Interviewer: The target is a DUF4829 domain-containing protein from Acetoanaerobium. Its site is mostly beta strands, with adjoining loops and a helix.

Target sequence: MENSEALKVLHHLEDLLKQEDNKAIYDLMTHDFKSRVGMDHYLRLEKYRLNLSLPLCLVHIYEASDEKMMLRVKQESKSDHESFANILFVKEEEMWKLSGVLT

Starting antibody Fv: VH: QVQLVQSGAEVKKPGSSVKVSCKASGGSFRNKPISWVRQAPGQGLEYLGEVIPGSGHQNYNKKFKGRVTITADKSTSTAYMELSSLRSEDTAVYYCARQDLSIEDFVYKLSYWGQGTMVTVSS VL: DVVMTQSPLSLPVTLGQPASISCRSSQSLLNMNGNDALNWFQQRPGQSPRRLIYKASTRASGVPDRFSGSGSGTDFTLKISRVEAEDVGVYYCMQLIQLLLTFGQGTKLEIK

Predicted starting complex, target first:
């Protein structure tokens, strides 16, 4: 897994988050997620907001296979302690889809 | 199989520091977080923090107010936990544990634990 | 922080009888993949913790089938269908929905 591919995927997600484009973020979700959560439901509920504080800086790339990657990112923190998150992407039909966020 | 072997017991005075080692064998070291958990006598488990050995990046429990430093040496496959400004309440068994990631489920598991290191802080 | 609350904290059980331990979290442990980020550990006297259950209900390798986990969201249960002498120890739940891992207080299982 090359750092350049991971950074492209992360920057795309970051751009969508900056724009608060929740429709586009939903389109970034996996088929499995979309089968369980419809667009209207996703847009209405606060629990589906990705609680990530921008900007995001890539810290580490986990690789389990060519079809999955997890990124550890540093996120903005208002406290005197660093804040991190893990972001899981899975590849579906040659596209990286968002599968999870752990803060 | 994966093994985590920790350094031996330590007796320390208040105000000093302790550094506990955790040597990993039998598996990948770079991409698996090594977590540290302590257990005061007769009490429960408390998470201290972790390090990702490949990148050296760290995540700490804020309760320790910057007293804890967790590091890794990739060349020796060894993680370290250093706790400074020791107090009597820091008397505990300190465990290292390796986190395994279930990417399909997006959950971590603390799959492998070291044998524990008793740190006694006495005045 | 996610607060994990176990009950009971002390559990005396007659050999061969069932045991049940409750764990409640201050917020949902259900992740985006539909999985609960909850582990159960057993710590026998003088030993390191041993993982029994992950993903709330999935037994770890080598764990006898008399151990089972159930529940979802905020309420979870560990059950032992028939307690054996080797089951003596302290049982902990732990959440992994956040990077800051937190444990329940522990439940001490004893044979009465």
């Amino acid at each position: 897994m090359e750092n350049s591919e991971a950074l492209k995927v992360l920057h795309h997600l970051e751009d969508l988050l900056k724009q608060e484009d929740n429709k586009a973020i939903y389109d970034l979700m996996t088929h499995d997620f979309k089968s369980r959560v419809g667009m209207d439901h996703y847009l209405r509920l606060e629990k589906y907001r990705l609680n990530l504080s921008l900007p995001l800086c890539l810290v580490h790339i986990y690789e389990a296979s060519d079809e999955k990657m997890m990124l550890r990112v540093k996120q903005e923190s208002k406290s005197d302690h660093e804040s991190f998150a893990n972001i899981l992407f899975v590849k579906e039909e040659e596209m990286w889809k968002l599968s999870g966020v752990l803060t | 199989q994966v093994q985590l072997v920790q350094s031996g017991a330590e007796v320390k005075k208040p105000g000093s520091s302790v550094k506990v080692s955790c040597k990993a064998s039998g598996g990948s070291f770079r991409n698996k977080p090594i977590s540290w958990v302590r257990q005061a006598p007769g009490q429960g488990l408390e998470y201290l923090g972790e390090v990702i050995p490949g990148s050296g990046h760290q995540n700490y429990n804020k309760k320790f107010k910057g007293r804890v430093t967790i590091t890794a040496d990739k060349s020796t496959s060894t993680a370290y936990m250093e706790l400074s400004s020791l107090r009597s309440e820091d008397t505990a068994v300190y465990y290292c544990a390796r986190q395994d990631l279930s990417i399909e489920d997006f959950v971590y598991k603390l799959s492998y634990w070291g044998q524990g290191t008793m740190v006694t802080v006495s005045s | 922080d996610v607060v994990m609350t176990q009950s009971p904290l002390s559990l005396p059980v007659t050999l061969g009888q069932p045991a049940s331990i409750s764990c409640r979290s201050s917020q949902s442990l259900l992740n985006m993949n539909g999985n609960d980020a909850l582990n159960w550990f057993q710590q026998r006297p003088g030993q390191s913790p041993r993982r029994l259950i992950y993903k709330a209900s999935t037994r770890a390798s080598g764990v006898p089938d008399r151990f089972s986990g159930s529940g979802s969201g905020t309420d979870f249960t560990l059950k032992i269908s028939r307690v054996e002498a080797e089951d003596v120890g302290v049982y902990y739940c732990m959440q992994l929905i956040q990077l800051l891992l937190t444990f329940g207080q522990g439940t001490k299982l004893e044979i009465k």

How should we read the variants?

Designer: None has been made or tested; structures and binding effects alike are predictions. Each is compared with the reference, the best design so far. Numbering is sequential along each chain. Binder residues carry VH or VL, and the others are the target's.

Interviewer: Does VH H57->L/VL Q98->Y improve binding, or is it a liability?

Designer: It's a large predicted liability. VH H57 originally rests against V59, while VL Q98 only grazes L102 and T103. The variant has no reliable pose, so neither change can be singled out.

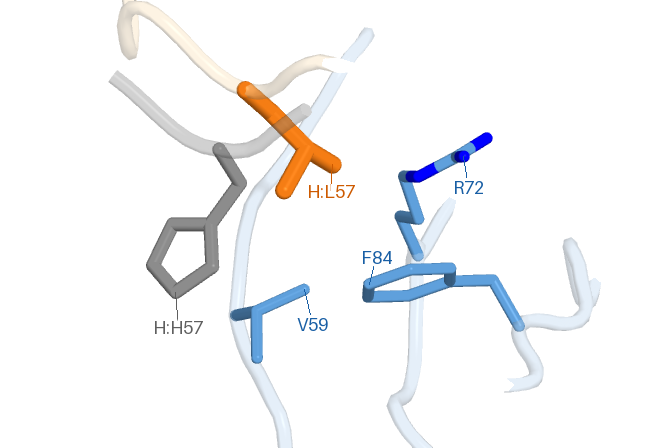
VH H57->L is shown near V59, R72 and F84, with the old side chain gray, the new orange and target residues blue. Dashes in these pictures mark polar contacts in a single prediction; some don't hold up in repeat predictions, and the text doesn't count them.

Interviewer: Is complex formation favoured or disfavoured by VH Y108->W/VL G34->E/VL L99->P?

Designer: Disfavoured, as modelled. In the reference, VH Y108 hydrogen-bonds to N86, VL G34 skims R36, and VL L99 makes a backbone hydrogen bond with T103. Tryptophan lacks the hydroxyl and proline the backbone NH, so both bonds may suffer, but the new pose is uncertain.

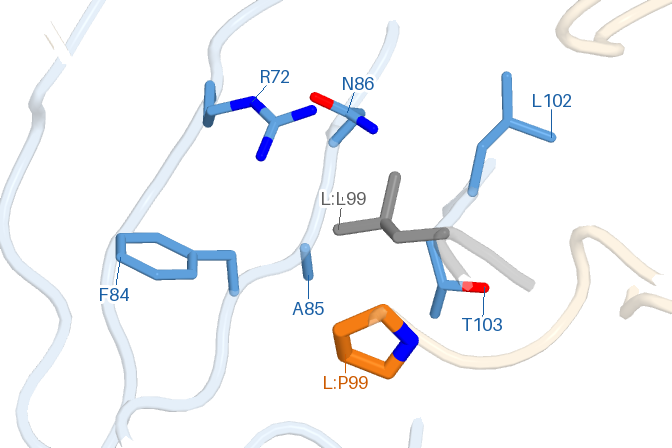
VL L99->P is shown near F84, L102 and T103.

Interviewer: Is VL I97->V/VL Q98->N a stronger or weaker binder than the reference?

Designer: Neither; it's predicted to be on par. Both CDR-L3 residues shorten, keep their chemistry and still just brush L102 and T103.

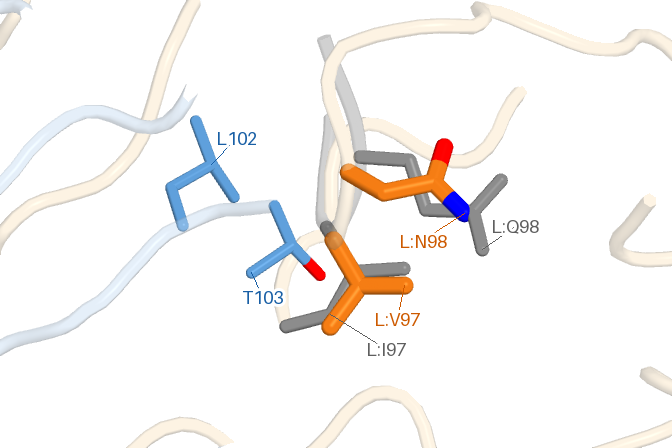
VL I97->V/VL Q98->N is shown beside L102 and T103.

Interviewer: Does VH I52->V/VL L99->Y give better affinity?

Designer: No, far poorer predicted affinity. Beforehand, VH I52 lies against H60 and Y62, and VL L99 against F84 and L102. Tyrosine might crowd that second patch, though no dependable pose supports the idea.

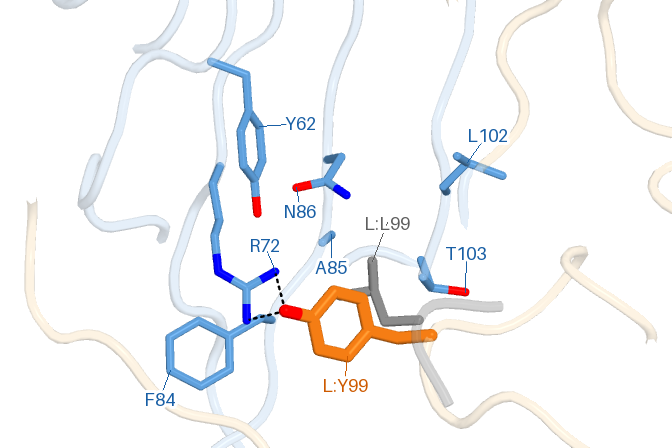
VL L99->Y is shown near F84, L102 and T103.

Interviewer: Would VH Q58->A disrupt binding?

Designer: No, it greatly enhances predicted binding and becomes the reference. Both glutamine and alanine hardly reach F84 from this CDR-H2 position, so the contacts don't explain the gain.

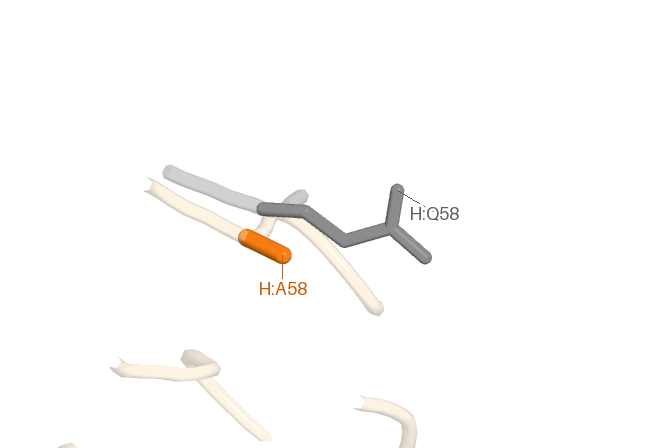
VH Q58->A is shown with no target residue close enough to draw.

Interviewer: After VH H57->S/VL G34->A/VL D36->N, how well does it bind?

Designer: Better, by prediction, and all three carry forward. VH S57 largely withdraws from V59, R72 and F84, where the histidine packs. VL A34 adds a methyl against R36, while VL position 36 has no lasting contact either way. Less crowding or the new packing could help, but the credit can't be divided.

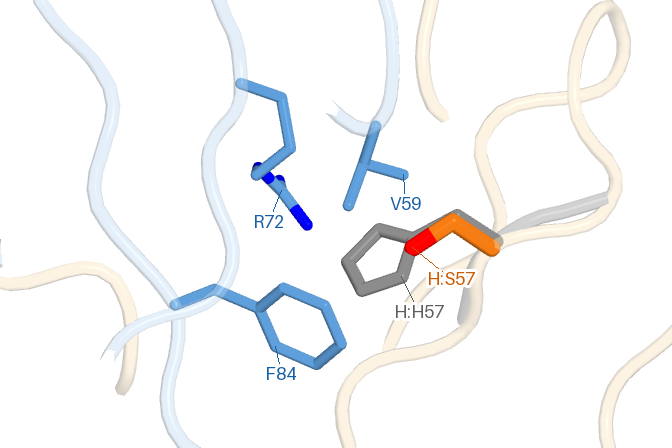
VH H57->S is shown near V59, R72 and F84.

Interviewer: Does VH F106->T help or hurt?

Designer: Neither; it's computed to be neutral, so the reference stays. This CDR-H3 ring touches M70, N86, L88 and G100 through L102, whereas threonine keeps only L88. The contacts don't reveal why so much packing is dispensable.

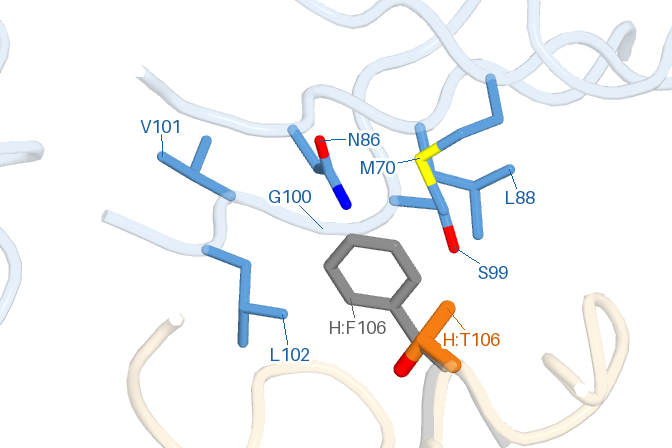
VH F106->T is shown near M70, L88 and L102.

Interviewer: Does VH I52->V/VL L96->S favour or disfavour the complex?

Designer: It's predicted to favour it, giving a new reference. VH V52 keeps isoleucine's contacts with H60, Y62 and R72, and VL position 96 still only grazes L102. Nearby, VH S57 gains a hydrogen bond to R72 and packing against F84, while VH N59 loosens from F84. Smaller side chains may let the loops resettle. This also casts suspicion on VL L99->Y in the earlier pairing, though the background differs.

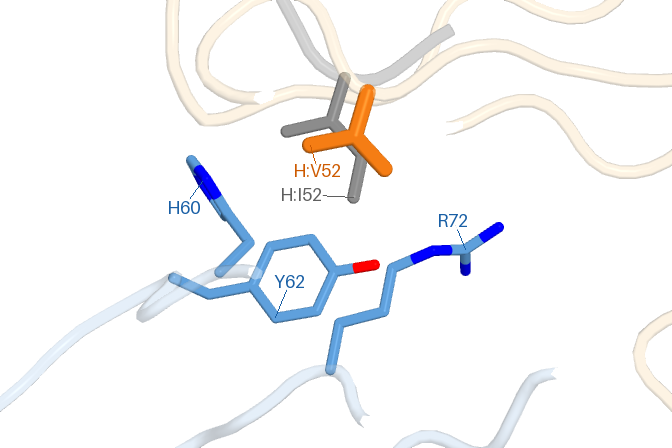
VH I52->V is shown near H60, Y62 and R72.

Interviewer: Is VH F106->Y/VL N33->W/VL A34->W stronger or weaker?

Designer: Far weaker, as modelled. VL N33's hydrogen bonds to S99 give way to tryptophan packing and a bond to the L98 backbone. VL W34 reaches beyond R36 to F33 and V37, while VH Y106 keeps only L88 and G100. The bulk in CDR-L1 may displace neighbouring contacts.

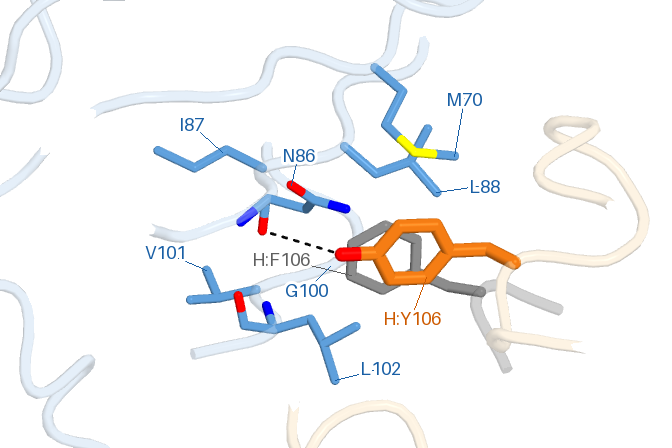
VH F106->Y is shown near M70, L88 and G100.

Interviewer: Does VH S55->T/VH Y108->W/VL M32->F give better affinity?

Designer: No, computed affinity is much poorer. VH T55 still meets H60, but VH W108 trades the N86 bond and L102 packing for Y62. VL F32 touches L50 instead of methionine's M29 and L98 through G100. Hydrogen bonds from VH N31 and VH S57 vanish too, suggesting a wider shift.

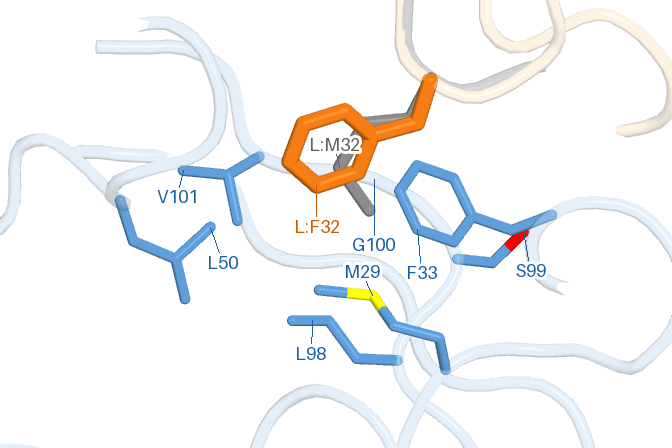
VL M32->F is shown near M29, L50 and L98.

Interviewer: Would VH S55->L/VH N59->V disrupt binding?

Designer: Yes, severely, in the prediction. VH L55 keeps serine's contact with H60, and VH V59 closes onto F84. However, VH N31 loses its hold on Y62, and VH V52 leaves R72, perhaps because the loops are pushed aside.

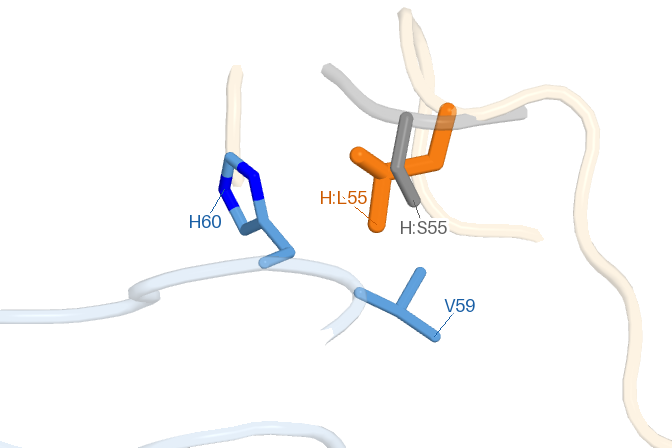
VH S55->L is shown beside V59 and H60.

Interviewer: How well does it bind after VH E104->D?

Designer: The prediction is about as well as before, so the change isn't kept. Glutamate scarcely reaches K68 in this reference, whereas aspartate forms a salt bridge. The cost of shedding water may offset that attraction.

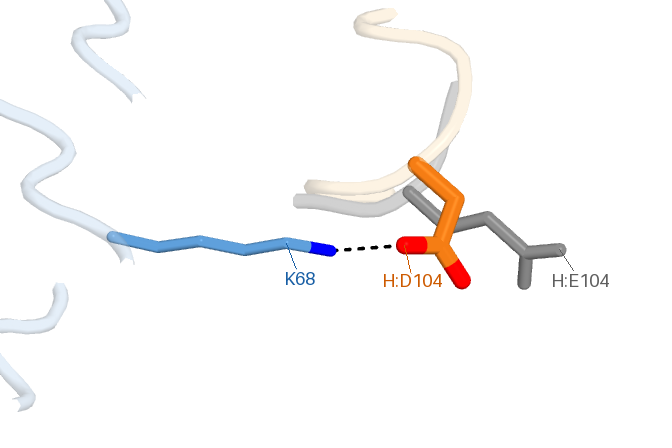
VH E104->D is shown beside K68.

Interviewer: Is VH N59->V alone an improvement or a liability?

Designer: Neither; it's modelled as neutral. Asparagine skims R72 and F84, and valine packs against F84 without evident benefit. That implicates VH S55->L, alone or in combination, in the earlier loss.

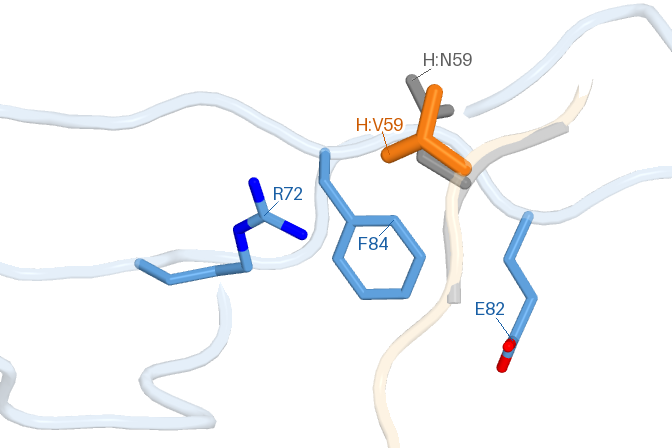
VH N59->V is shown near R72, E82 and F84.

Interviewer: Is complex formation favoured or disfavoured by VH N59->F?

Designer: Predicted formation is essentially unaffected. Phenylalanine also turns a glancing contact with F84 into packing, so this position seems to accept hydrophobic groups without rewarding them.

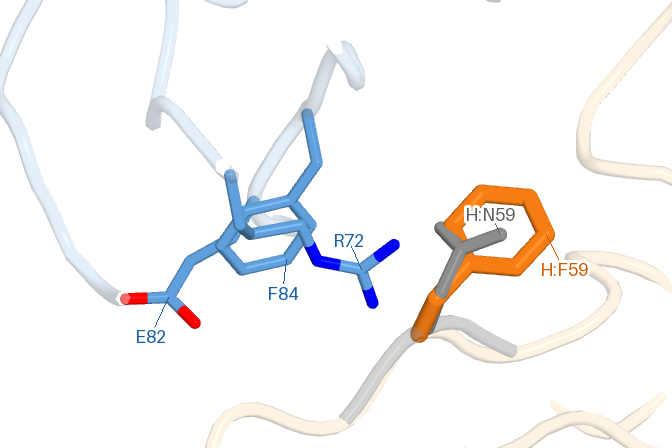
VH N59->F is shown near R72, E82 and F84.

Interviewer: Is VH N31->V/VH F106->M stronger or weaker?

Designer: Much weaker, by prediction. In CDR-H1, valine still touches Y62 but loses asparagine's hydrogen bonds to H60 and the Y62 backbone. VH M106 retains only N86, L88 and G100. Since threonine is tolerated there in an earlier reference, the lost bonds are the likelier cause, though that isn't isolated.

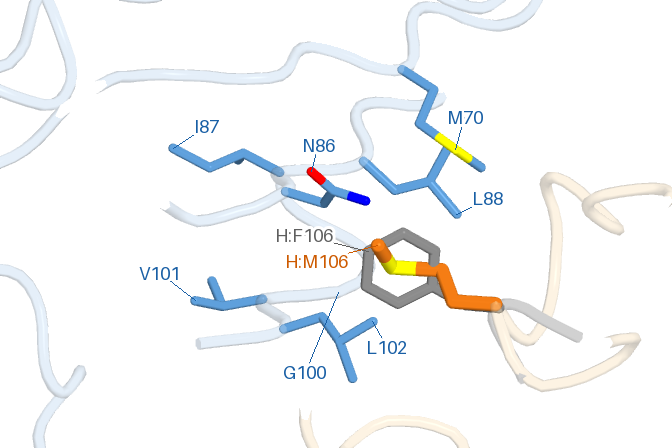
VH F106->M is shown near N86, L88 and G100.

Interviewer: Does VL M32->Y give better affinity?

Designer: No, poorer predicted affinity. The backbone bond to R36 and the G100 contact survive, but tyrosine leaves M29, L98 and S99 for L50 and V101. Flexible methionine probably fits where a rigid ring cannot, consistent with the phenylalanine variant.

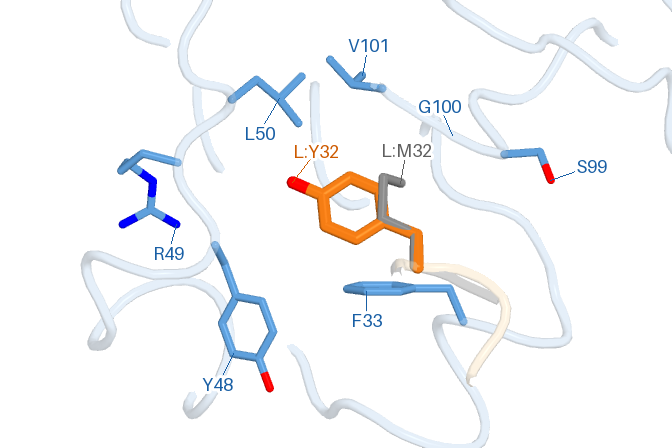
VL M32->Y is shown near L50, G100 and V101.

Interviewer: Would VH Y108->T/VL S96->N disrupt binding?

Designer: No, modelled binding looks undisturbed, and the reference stands. Threonine loses the N86 bond and most contact with L102, which VL position 96 brushes before and after. Losing that bond therefore seems insufficient to explain the variants containing VH Y108->W.

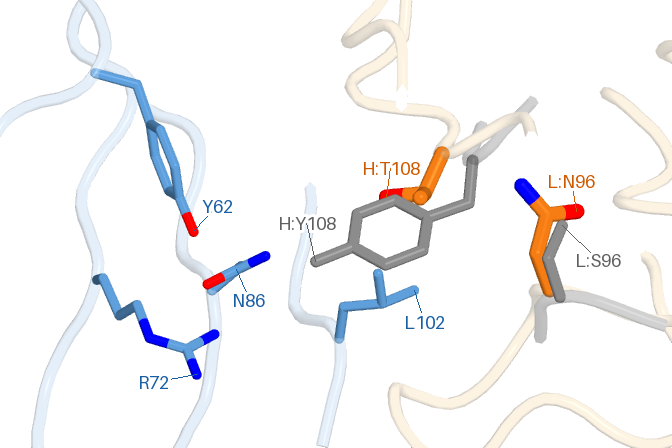
VH Y108->T/VL S96->N is shown near N86 and L102.

Interviewer: Does VH L101->T improve binding, or is it a liability?

Designer: It's a predicted liability. Leucine in CDR-H3 rests against M70, while the shorter, polar threonine makes no stable contact, and VH S57 loses its packing with F84. M70 appears to need a hydrophobic partner with enough reach.

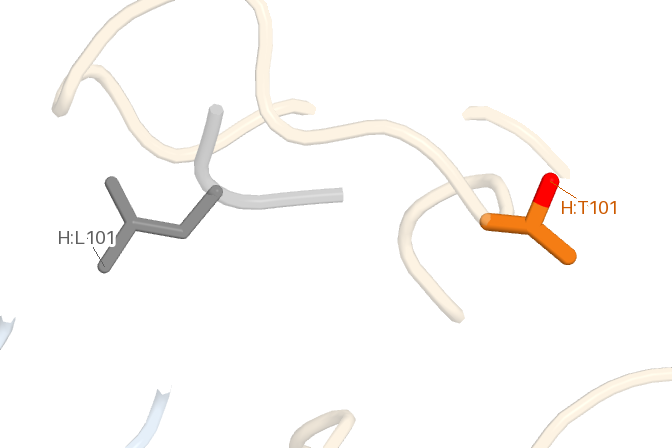
VH L101->T is shown with the old binder laid onto the new pose and no target residue close enough to draw.

Interviewer: Which design ranks best overall?

Designer: The one carrying VH I52->V/VH H57->S/VH Q58->A and VL G34->A/VL D36->N/VL L96->S. Its predicted binding is far better than the start's, with a confidently modelled interface.

Its sequence: VH: QVQLVQSGAEVKKPGSSVKVSCKASGGSFRNKPISWVRQAPGQGLEYLGEVVPGSGSANYNKKFKGRVTITADKSTSTAYMELSSLRSEDTAVYYCARQDLSIEDFVYKLSYWGQGTMVTVSS VL: DVVMTQSPLSLPVTLGQPASISCRSSQSLLNMNANNALNWFQQRPGQSPRRLIYKASTRASGVPDRFSGSGSGTDFTLKISRVEAEDVGVYYCMQSIQLLLTFGQGTKLEIK

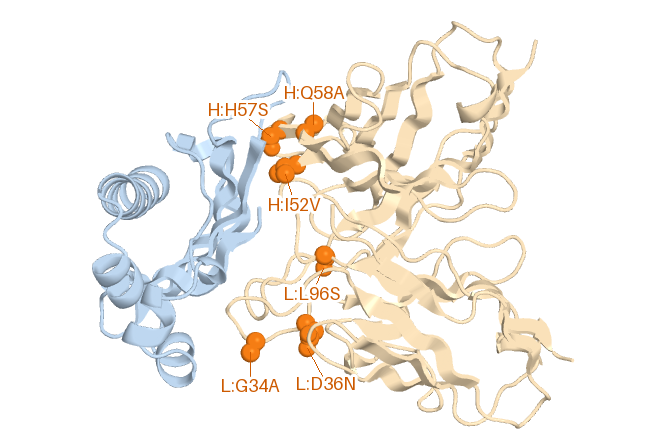
The whole final complex is shown with the target pale blue, the binder pale orange and side chains that differ from the start as orange spheres.

Interviewer: What does this target want from a binder?

Designer: The predictions favour non-aromatic hydrophobic side chains at VH L101, against M70, and VL M32, against M29 and L98 through G100. Combined changes suggest also keeping VL L99 against F84 and L102, and the hydrogen bonds from VH N31 to H60 and Y62 and from VL N33 to S99.

They favour small residues in CDR-H2, most clearly VH A58, and less certainly VH V52, VH S55 and VH S57. VH E50 forms a salt bridge with R72 but is never varied. VH F106 and VH Y108 sit in the interface, yet each tolerates threonine, while extra packing at VH position 59 or a salt bridge at VH position 104 brings no clear gain.

The predictions argue against a ring at VL position 32 or a short polar residue at VH position 101 and, more tentatively, against added bulk at VH position 55 or VL positions 33, 34 and 99.